Editing a minibinder against peptidase M15A

The target, peptidase M15A from Bacillota (possibly one domain of it): MNNIQISKNFKLKEFQCGDGGYQVRLDSQVLKKLQELREQTGRPVLINSGYRTPSYNQQVGGSPRSQHLLGKAADIMVPGMELESLARVAEGIGFGGIGIYRTFIHVDVRSEKVRWKG

The starting binder, 83 residues long: DEVEFKNEEELIEEAVKGLQRIISKYWGKFANGTLTPEDLKEMRKAMRELIKELRKKGKPVKLRFFIDEDGNTFSITVKIIVA

The predicted pose of the binder on its target:
């Protein structure tokens, strides 16, 4: 339902909550930085998780302070790219939070620089 | 029940089309973080007009669209809730 082009390579529906509803929230800095990441990698960026409603966030075990609740975070992968290499690109672009997980990285636009492995 | 399902689908499509017109007018400024207070005021006015038009058709659609300004950032939340 949120099939709206919002940048060269991204549609709003890619960031909607994964609960099967139509709810979406997206900070413009997340979009801007993800578009830059798409352009720097030259490869499709898959959005595994964007906005989460509070109930969905609780259901998936997310932190009650998760940046996903604010539309300020995305869990991403780039097929064919190693996650540590992707995280280095994300760091160069200036994402505040960067977390490396098994199959994806988390990026967000919090003001403090935070890095972790999940 | 059949009427309710048909109305819900039609309401969602109509609301999405209205949102697309509003968002496409300002999406360039949204992506660049250059929306002005006047742009936000106009977007909110357009949203109120869209909601009024949907209500005139007797369609119970809850549509939430908010814009905040947090330094140089802009946030869009689109909720299409069928009552």
């Amino acid at each position: 339902m949120n099939n709206i082009q919002i940048s060269k390579n991204f549609k709003l529906k890619e960031f909607q909550c994964g609960d099967g509803g139509y709810q979406v929230r997206l900070d413009s800095q997340v979009l801007k930085k993800l578009q830059e990441l798409r352009e720097q990698t030259g490869r499709p960026v898959l959005i595994n998780s964007g906005y989460r409603t509070p109930s969905y966030n609780q259901q998936v075990g997310g932190s009650p302070r998760s940046q996903h609740l604010l539309g300020k975070a995305a869990d991403i992968m780039v097929p064919g790219m190693e996650l540590e290499s992707l995280a280095r690109v994300a760091e160069g672009i200036g994402f505040g939070g960067i977390g490396i997980y098994r199959t994806f990285i988390h990026v967000d636009v919090r003001s403090e620089k935070v890095r972790w492995k999940g | 029940d059949e009427v309710e399902f048909k109305n819900e689908e039609e309401l969602i499509e109509e609301a999405v089309k209205g949102l697309q017109r509003i968002i496409s007018k300002y999406w360039g400024k949204f992506a660049n973080g250059t929306l002005t207070p006047e742009d936000l005021k106009e977007m909110r006015k357009a949203m109120r007009e869209l909601i009024k038009e949907l209500r005139k058709k007797g369609k119970p659609v809850k549509l939430r669209f908010f814009i905040d300004e947090d330094g140089n950032t802009f946030s869009i939340t689109v909720k299409i809730i069928v009552a």

The site lies near the target's N-terminus, where a loop from M1 to S7 sits beside a strand from Q23 to D27 and the helix that follows. The binder faces it with its first helix and second strand. Every structure and outcome here is computed, with no experimental measurement behind it. Each design is built on, and compared with, the best so far, called the template.

Q: Does V16N+N72R+F74I+V78T weaken or strengthen predicted binding?

A: It strengthens it, and this becomes the template. All four original residues only graze the target. Now binder R72 and I74 form backbone-to-backbone hydrogen bonds with target S28 and L26, as in strand pairing. Binder N16 hydrogen-bonds to target N2's backbone, and binder T78 rests on target M1. The credit can't be divided.

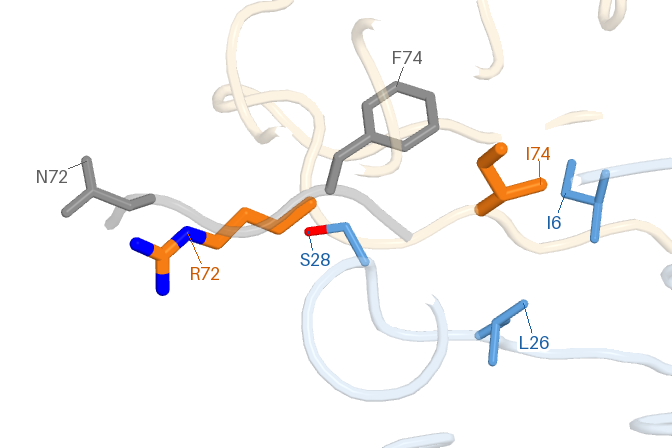
N72R+F74I near target I6, L26 and S28, with the old binder overlaid on the new pose, old side chains gray, new ones orange and target residues blue. Throughout, dashed lines are the polar contacts of just the one model drawn; the description keeps to bonds found in a majority of the models.

Q: Were the binder to carry A15T, how would it fare?

A: Far better, by prediction, so the edit stays. In the first helix, alanine hardly reaches target M1, while threonine packs against it. The extra bulk probably gives that flexible, greasy side chain somewhere to settle.

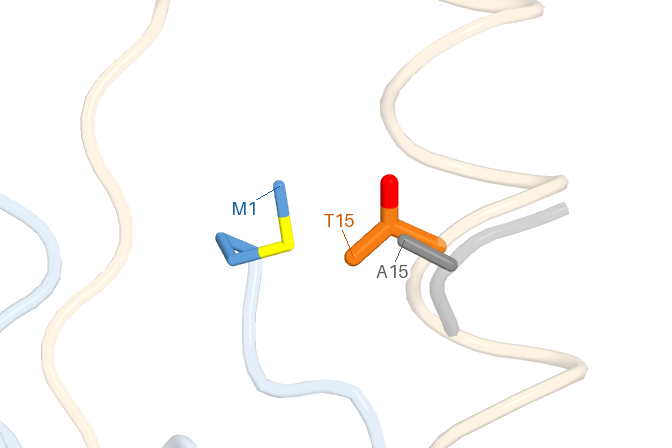
A15T beside target M1.

Q: If I introduce L19I+I23M+F30M+R72K, does binding go down?

A: Yes, the model has it dropping sharply. Binder position 23 lets go of target I4, and position 30 stops packing on target S28 and L31. Binder K72 keeps the backbone pairing but lacks arginine's salt bridge to target D27. Any of these losses could contribute.

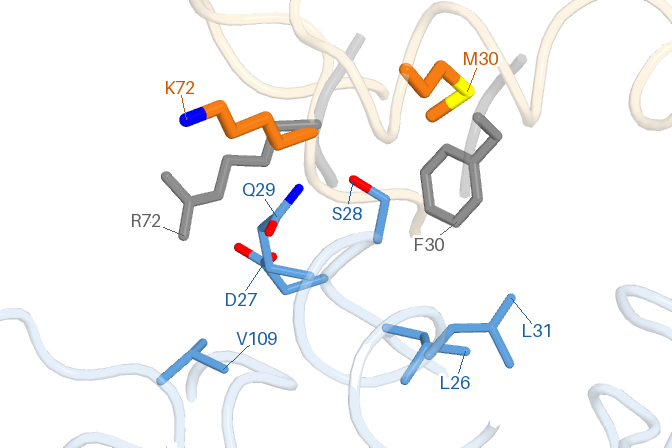
R72K+F30M with target D27, S28 and L31.

Q: Does binding survive I23F+A31R+I74Y+S75Y intact?

A: No, it is predicted to weaken. The four larger side chains keep their predecessors' contacts, while binder R31 also reaches target K32 and binder Y75 hydrogen-bonds to target Q23. Arginine beside lysine may be unfavorable, but no edit is isolated.

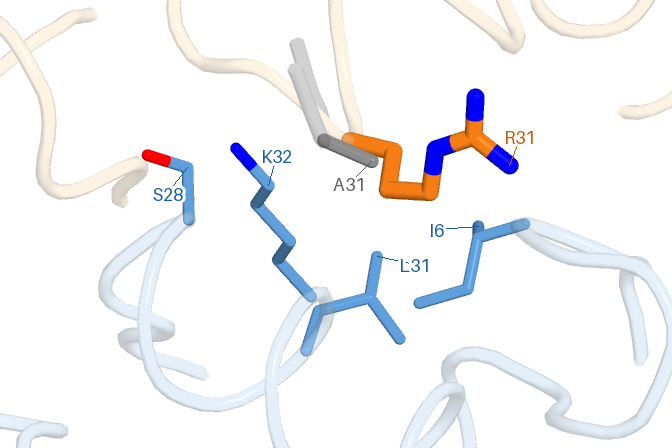
A31R near target L31 and K32.

Q: Does F30M alone strengthen binding?

A: No, computed binding gets weaker. The binder's phenylalanine lies against target S28 and L31, whereas methionine makes only a hydrogen bond involving the backbone, to S28. Binder I23 and A31 lose their packing too. A rigid nonpolar ring seems to suit this patch better than a flexible chain.

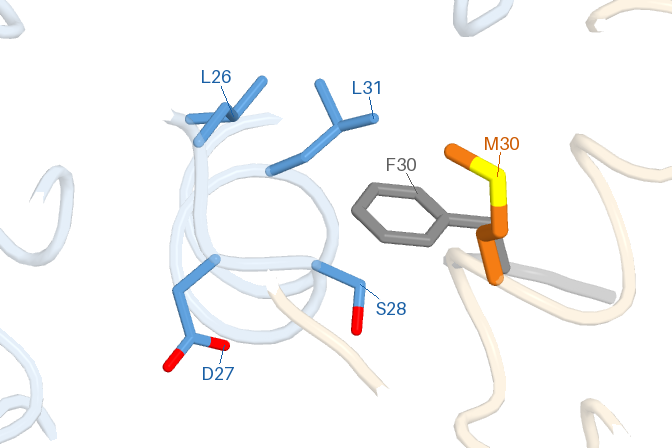
F30M near target L26, S28 and L31.

Q: Does I76E weaken or strengthen binding?

A: It weakens predicted binding greatly. This binder strand position still pairs with target V24's backbone, and glutamate adds contact with target N2, L12 and V24. But two of those are hydrophobic, and burying a charge among them is probably costly.

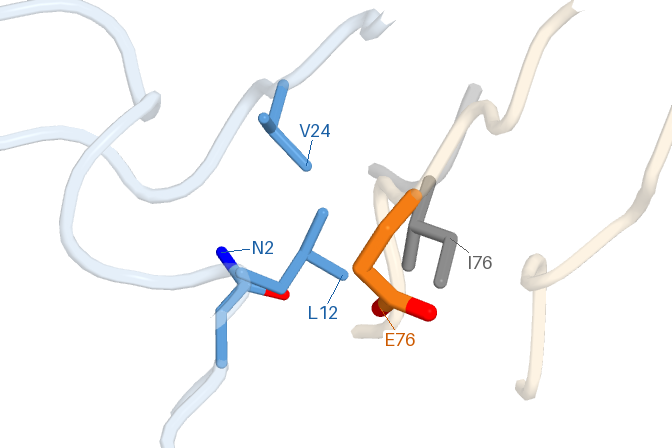
I76E among target N2, L12 and V24.

Q: How would a binder carrying S75G fare?

A: Worse than the template, the model says. Binder S75 packs against target R25, which glycine scarcely touches, and binder T73 loses R25 as well. Glycine's flexibility may also loosen the strand.

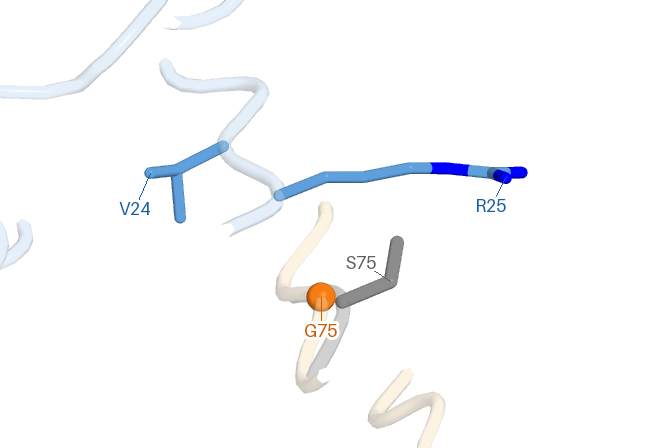
S75G opposite target V24 and R25.

Q: If I introduce L19F, does binding go down?

A: Yes, it is expected to drop. Both side chains press on target I4 from the binder's helix, while binder A31 loses target L31. The ring may fit awkwardly, though the contacts give no clear cause.

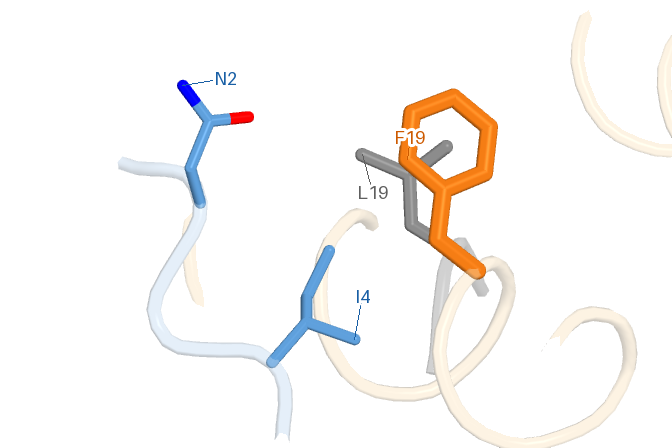
L19F near target N2 and I4.

Q: Does binding come through I80W intact?

A: No, it weakens heavily in the prediction. Late in the binder's strand, isoleucine packs on target Y22, but tryptophan finds no lasting contact. It is plausibly too big to sit there.

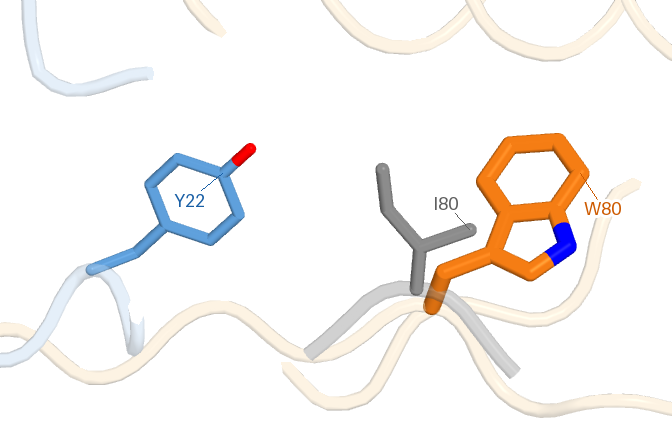
I80W with target Y22.

Q: Does F30Y strengthen binding?

A: No, modelled binding gets much weaker. Tyrosine keeps the packing on target S28 and L31 and adds hydrogen bonds to target L26's backbone and S28, so lost contacts aren't the explanation. Together with F30M, this suggests the patch wants a ring without a polar tip.

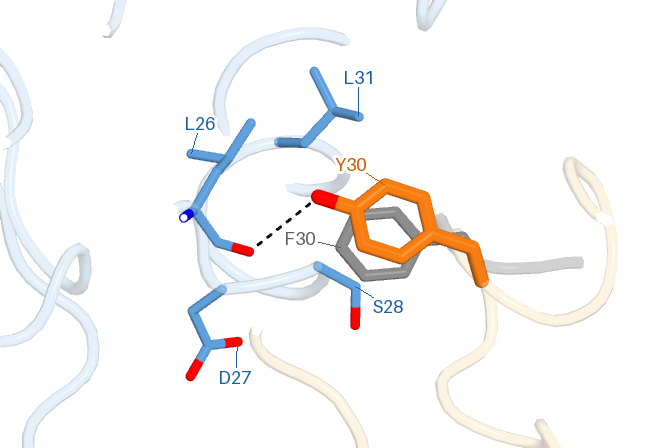
F30Y near target L26, S28 and L31.

Q: Does Q20R+I23V+R72H+I80V weaken or strengthen binding?

A: It weakens computed binding by a wide margin. Binder H72 lacks the salt bridge to target D27, and binder V80 no longer holds target Y22. Binder positions 20 and 23 still touch target I4, though 20 shifts its hydrogen bond from target Q5's backbone to N3's. The blame can't be assigned.

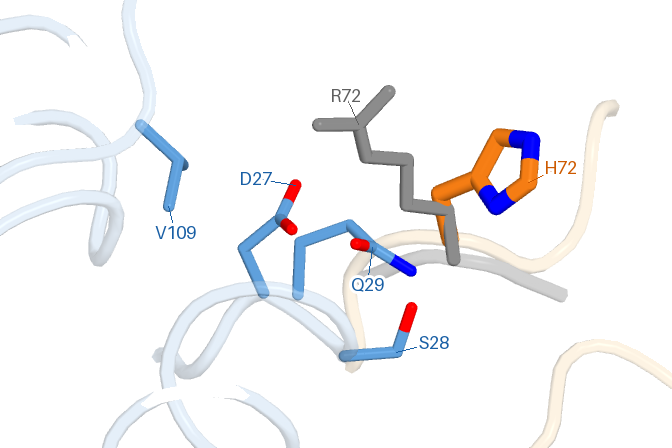
R72H near target D27, S28 and Q29.

Q: Were the binder to carry L19F+W27P+F30M+I74V, how would it fare?

A: Far worse, by prediction. The original residues engage target I4, I6, S7, L26, S28 and L31, but the new design can't be placed reliably, so its contacts are unknown. L19F and F30M each hurt alone, and proline may disrupt the binder's helix.

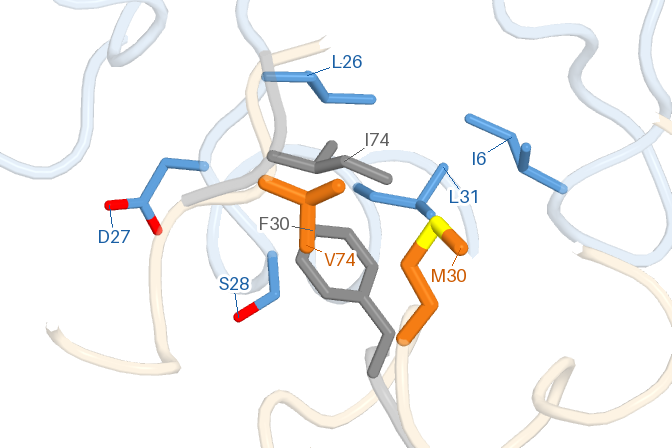
F30M+I74V with target I6, L26, S28 and L31.

Q: If I introduce I22V, does binding go down?

A: No, predicted binding goes up, giving a new template. Neither side chain keeps contact with the target, yet binder T78 gains a backbone pairing with target Y22. The effect looks indirect, perhaps through how the binder's helix and strand settle together.

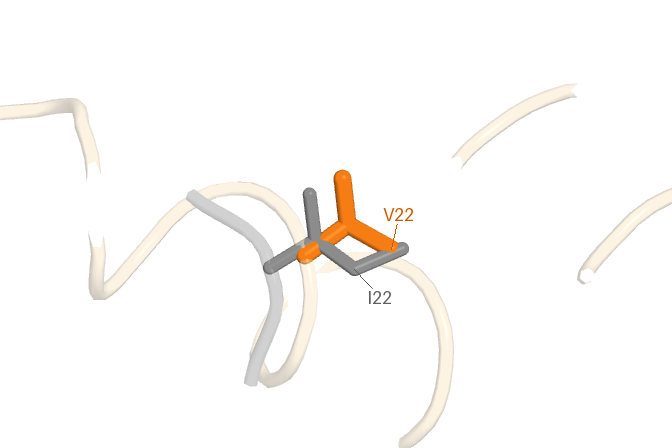
I22V, with no target residue close enough to draw.

Q: Does binding survive W27A intact?

A: Yes, and it is predicted to improve, so the edit is kept. In the binder's helix, tryptophan covers target I6 and S7, and alanine only I6. But binder F30 now reaches target I6, binder N16 packs on target N3, and binder R72 on target Q29. Removing bulk may let the neighbors seat more closely.

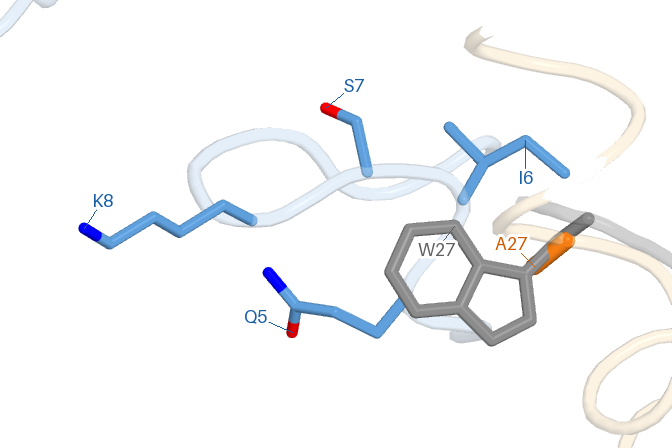
W27A near target I6 and S7.

Q: Does I12L strengthen binding?

A: No, computed binding stays about the same, and the template stands. The binder's leucine keeps target M1 and adds target Y22, while binder S75 loses a hydrogen bond to target V24's backbone. Either nonpolar side chain seems to serve.

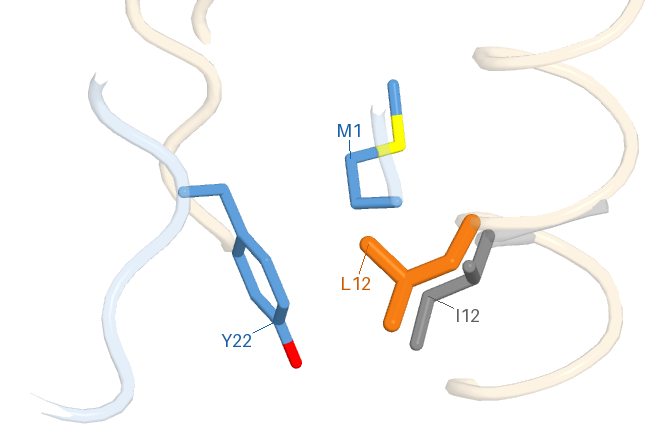
I12L near target M1 and Y22.

Q: Does T73Q weaken or strengthen binding?

A: Neither; the prediction is about steady, and the edit isn't kept. This binder strand position trades packing on target R25 for packing and a hydrogen bond with target D27, apparently an even exchange between charged neighbors.

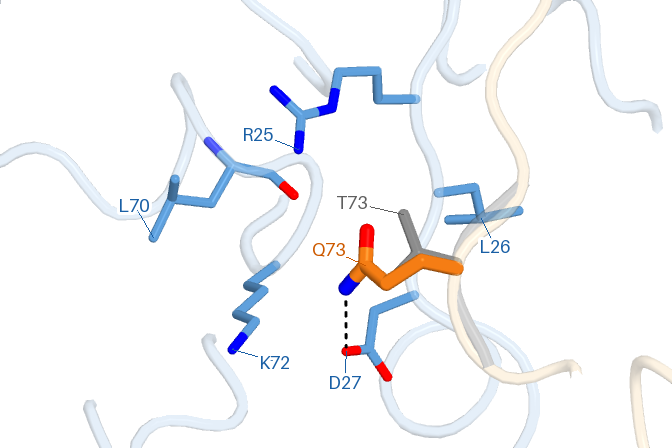
T73Q near target R25 and D27.

Q: How would a binder carrying S24N+A27G+A31L+S75G fare?

A: Worse, the model predicts. Binder L31 spreads from target L31 onto target S7 and K32, but binder N24 holds no contact, and the two glycines nearly lose target I6 and R25. S75G hurt alone earlier, so it may contribute here.

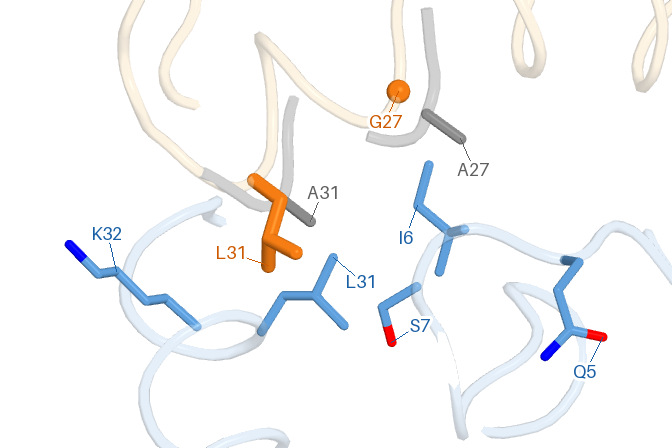
A31L+A27G near target I6, S7, L31 and K32.

The best design carries A15T+V16N+I22V+W27A+N72R+F74I+V78T. It is predicted to bind far better than the start, with a confidently modelled interface.

Its sequence: DEVEFKNEEELIEETNKGLQRVISKYAGKFANGTLTPEDLKEMRKAMRELIKELRKKGKPVKLRFFIDEDGRTISITTKIIVA

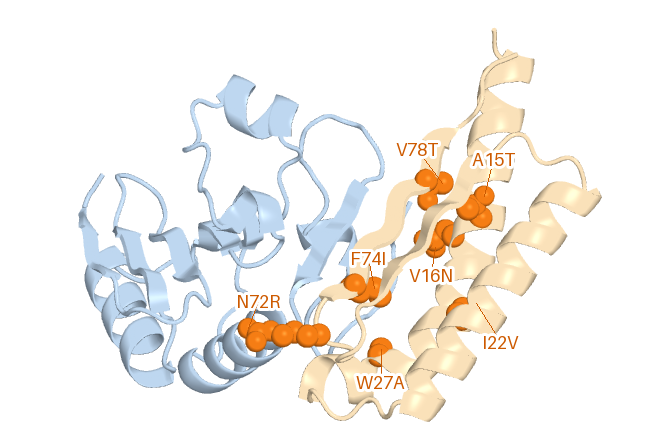
The final complex, target pale blue and binder pale orange, with side chains changed from the start as orange spheres.

So what does this target want? The predictions favor a binder edge that pairs backbone to backbone, with binder positions 72, 74, 76 and 78 facing target S28, L26, V24 and Y22. Along it, they favor hydrophobic I76, serine over glycine at 75 against target R25, and isoleucine at 80 against target Y22. Arginine at binder 72 bridges to target D27, though it was only ever changed alongside other edits.

On the binder's helix, they favor threonine at 15 and isoleucine or leucine at 12 against target M1, alanine at 27 against target I6, and phenylalanine at 30 across target I6, L26, S28 and L31. Binder N16 hydrogen-bonds to the target's loop backbone, I23 covers target I4, and valine is preferred at binder 22, away from the interface. The predictions argue against glutamate at binder 76, bulky rings at 19, 27 or 80, and tyrosine or methionine at 30.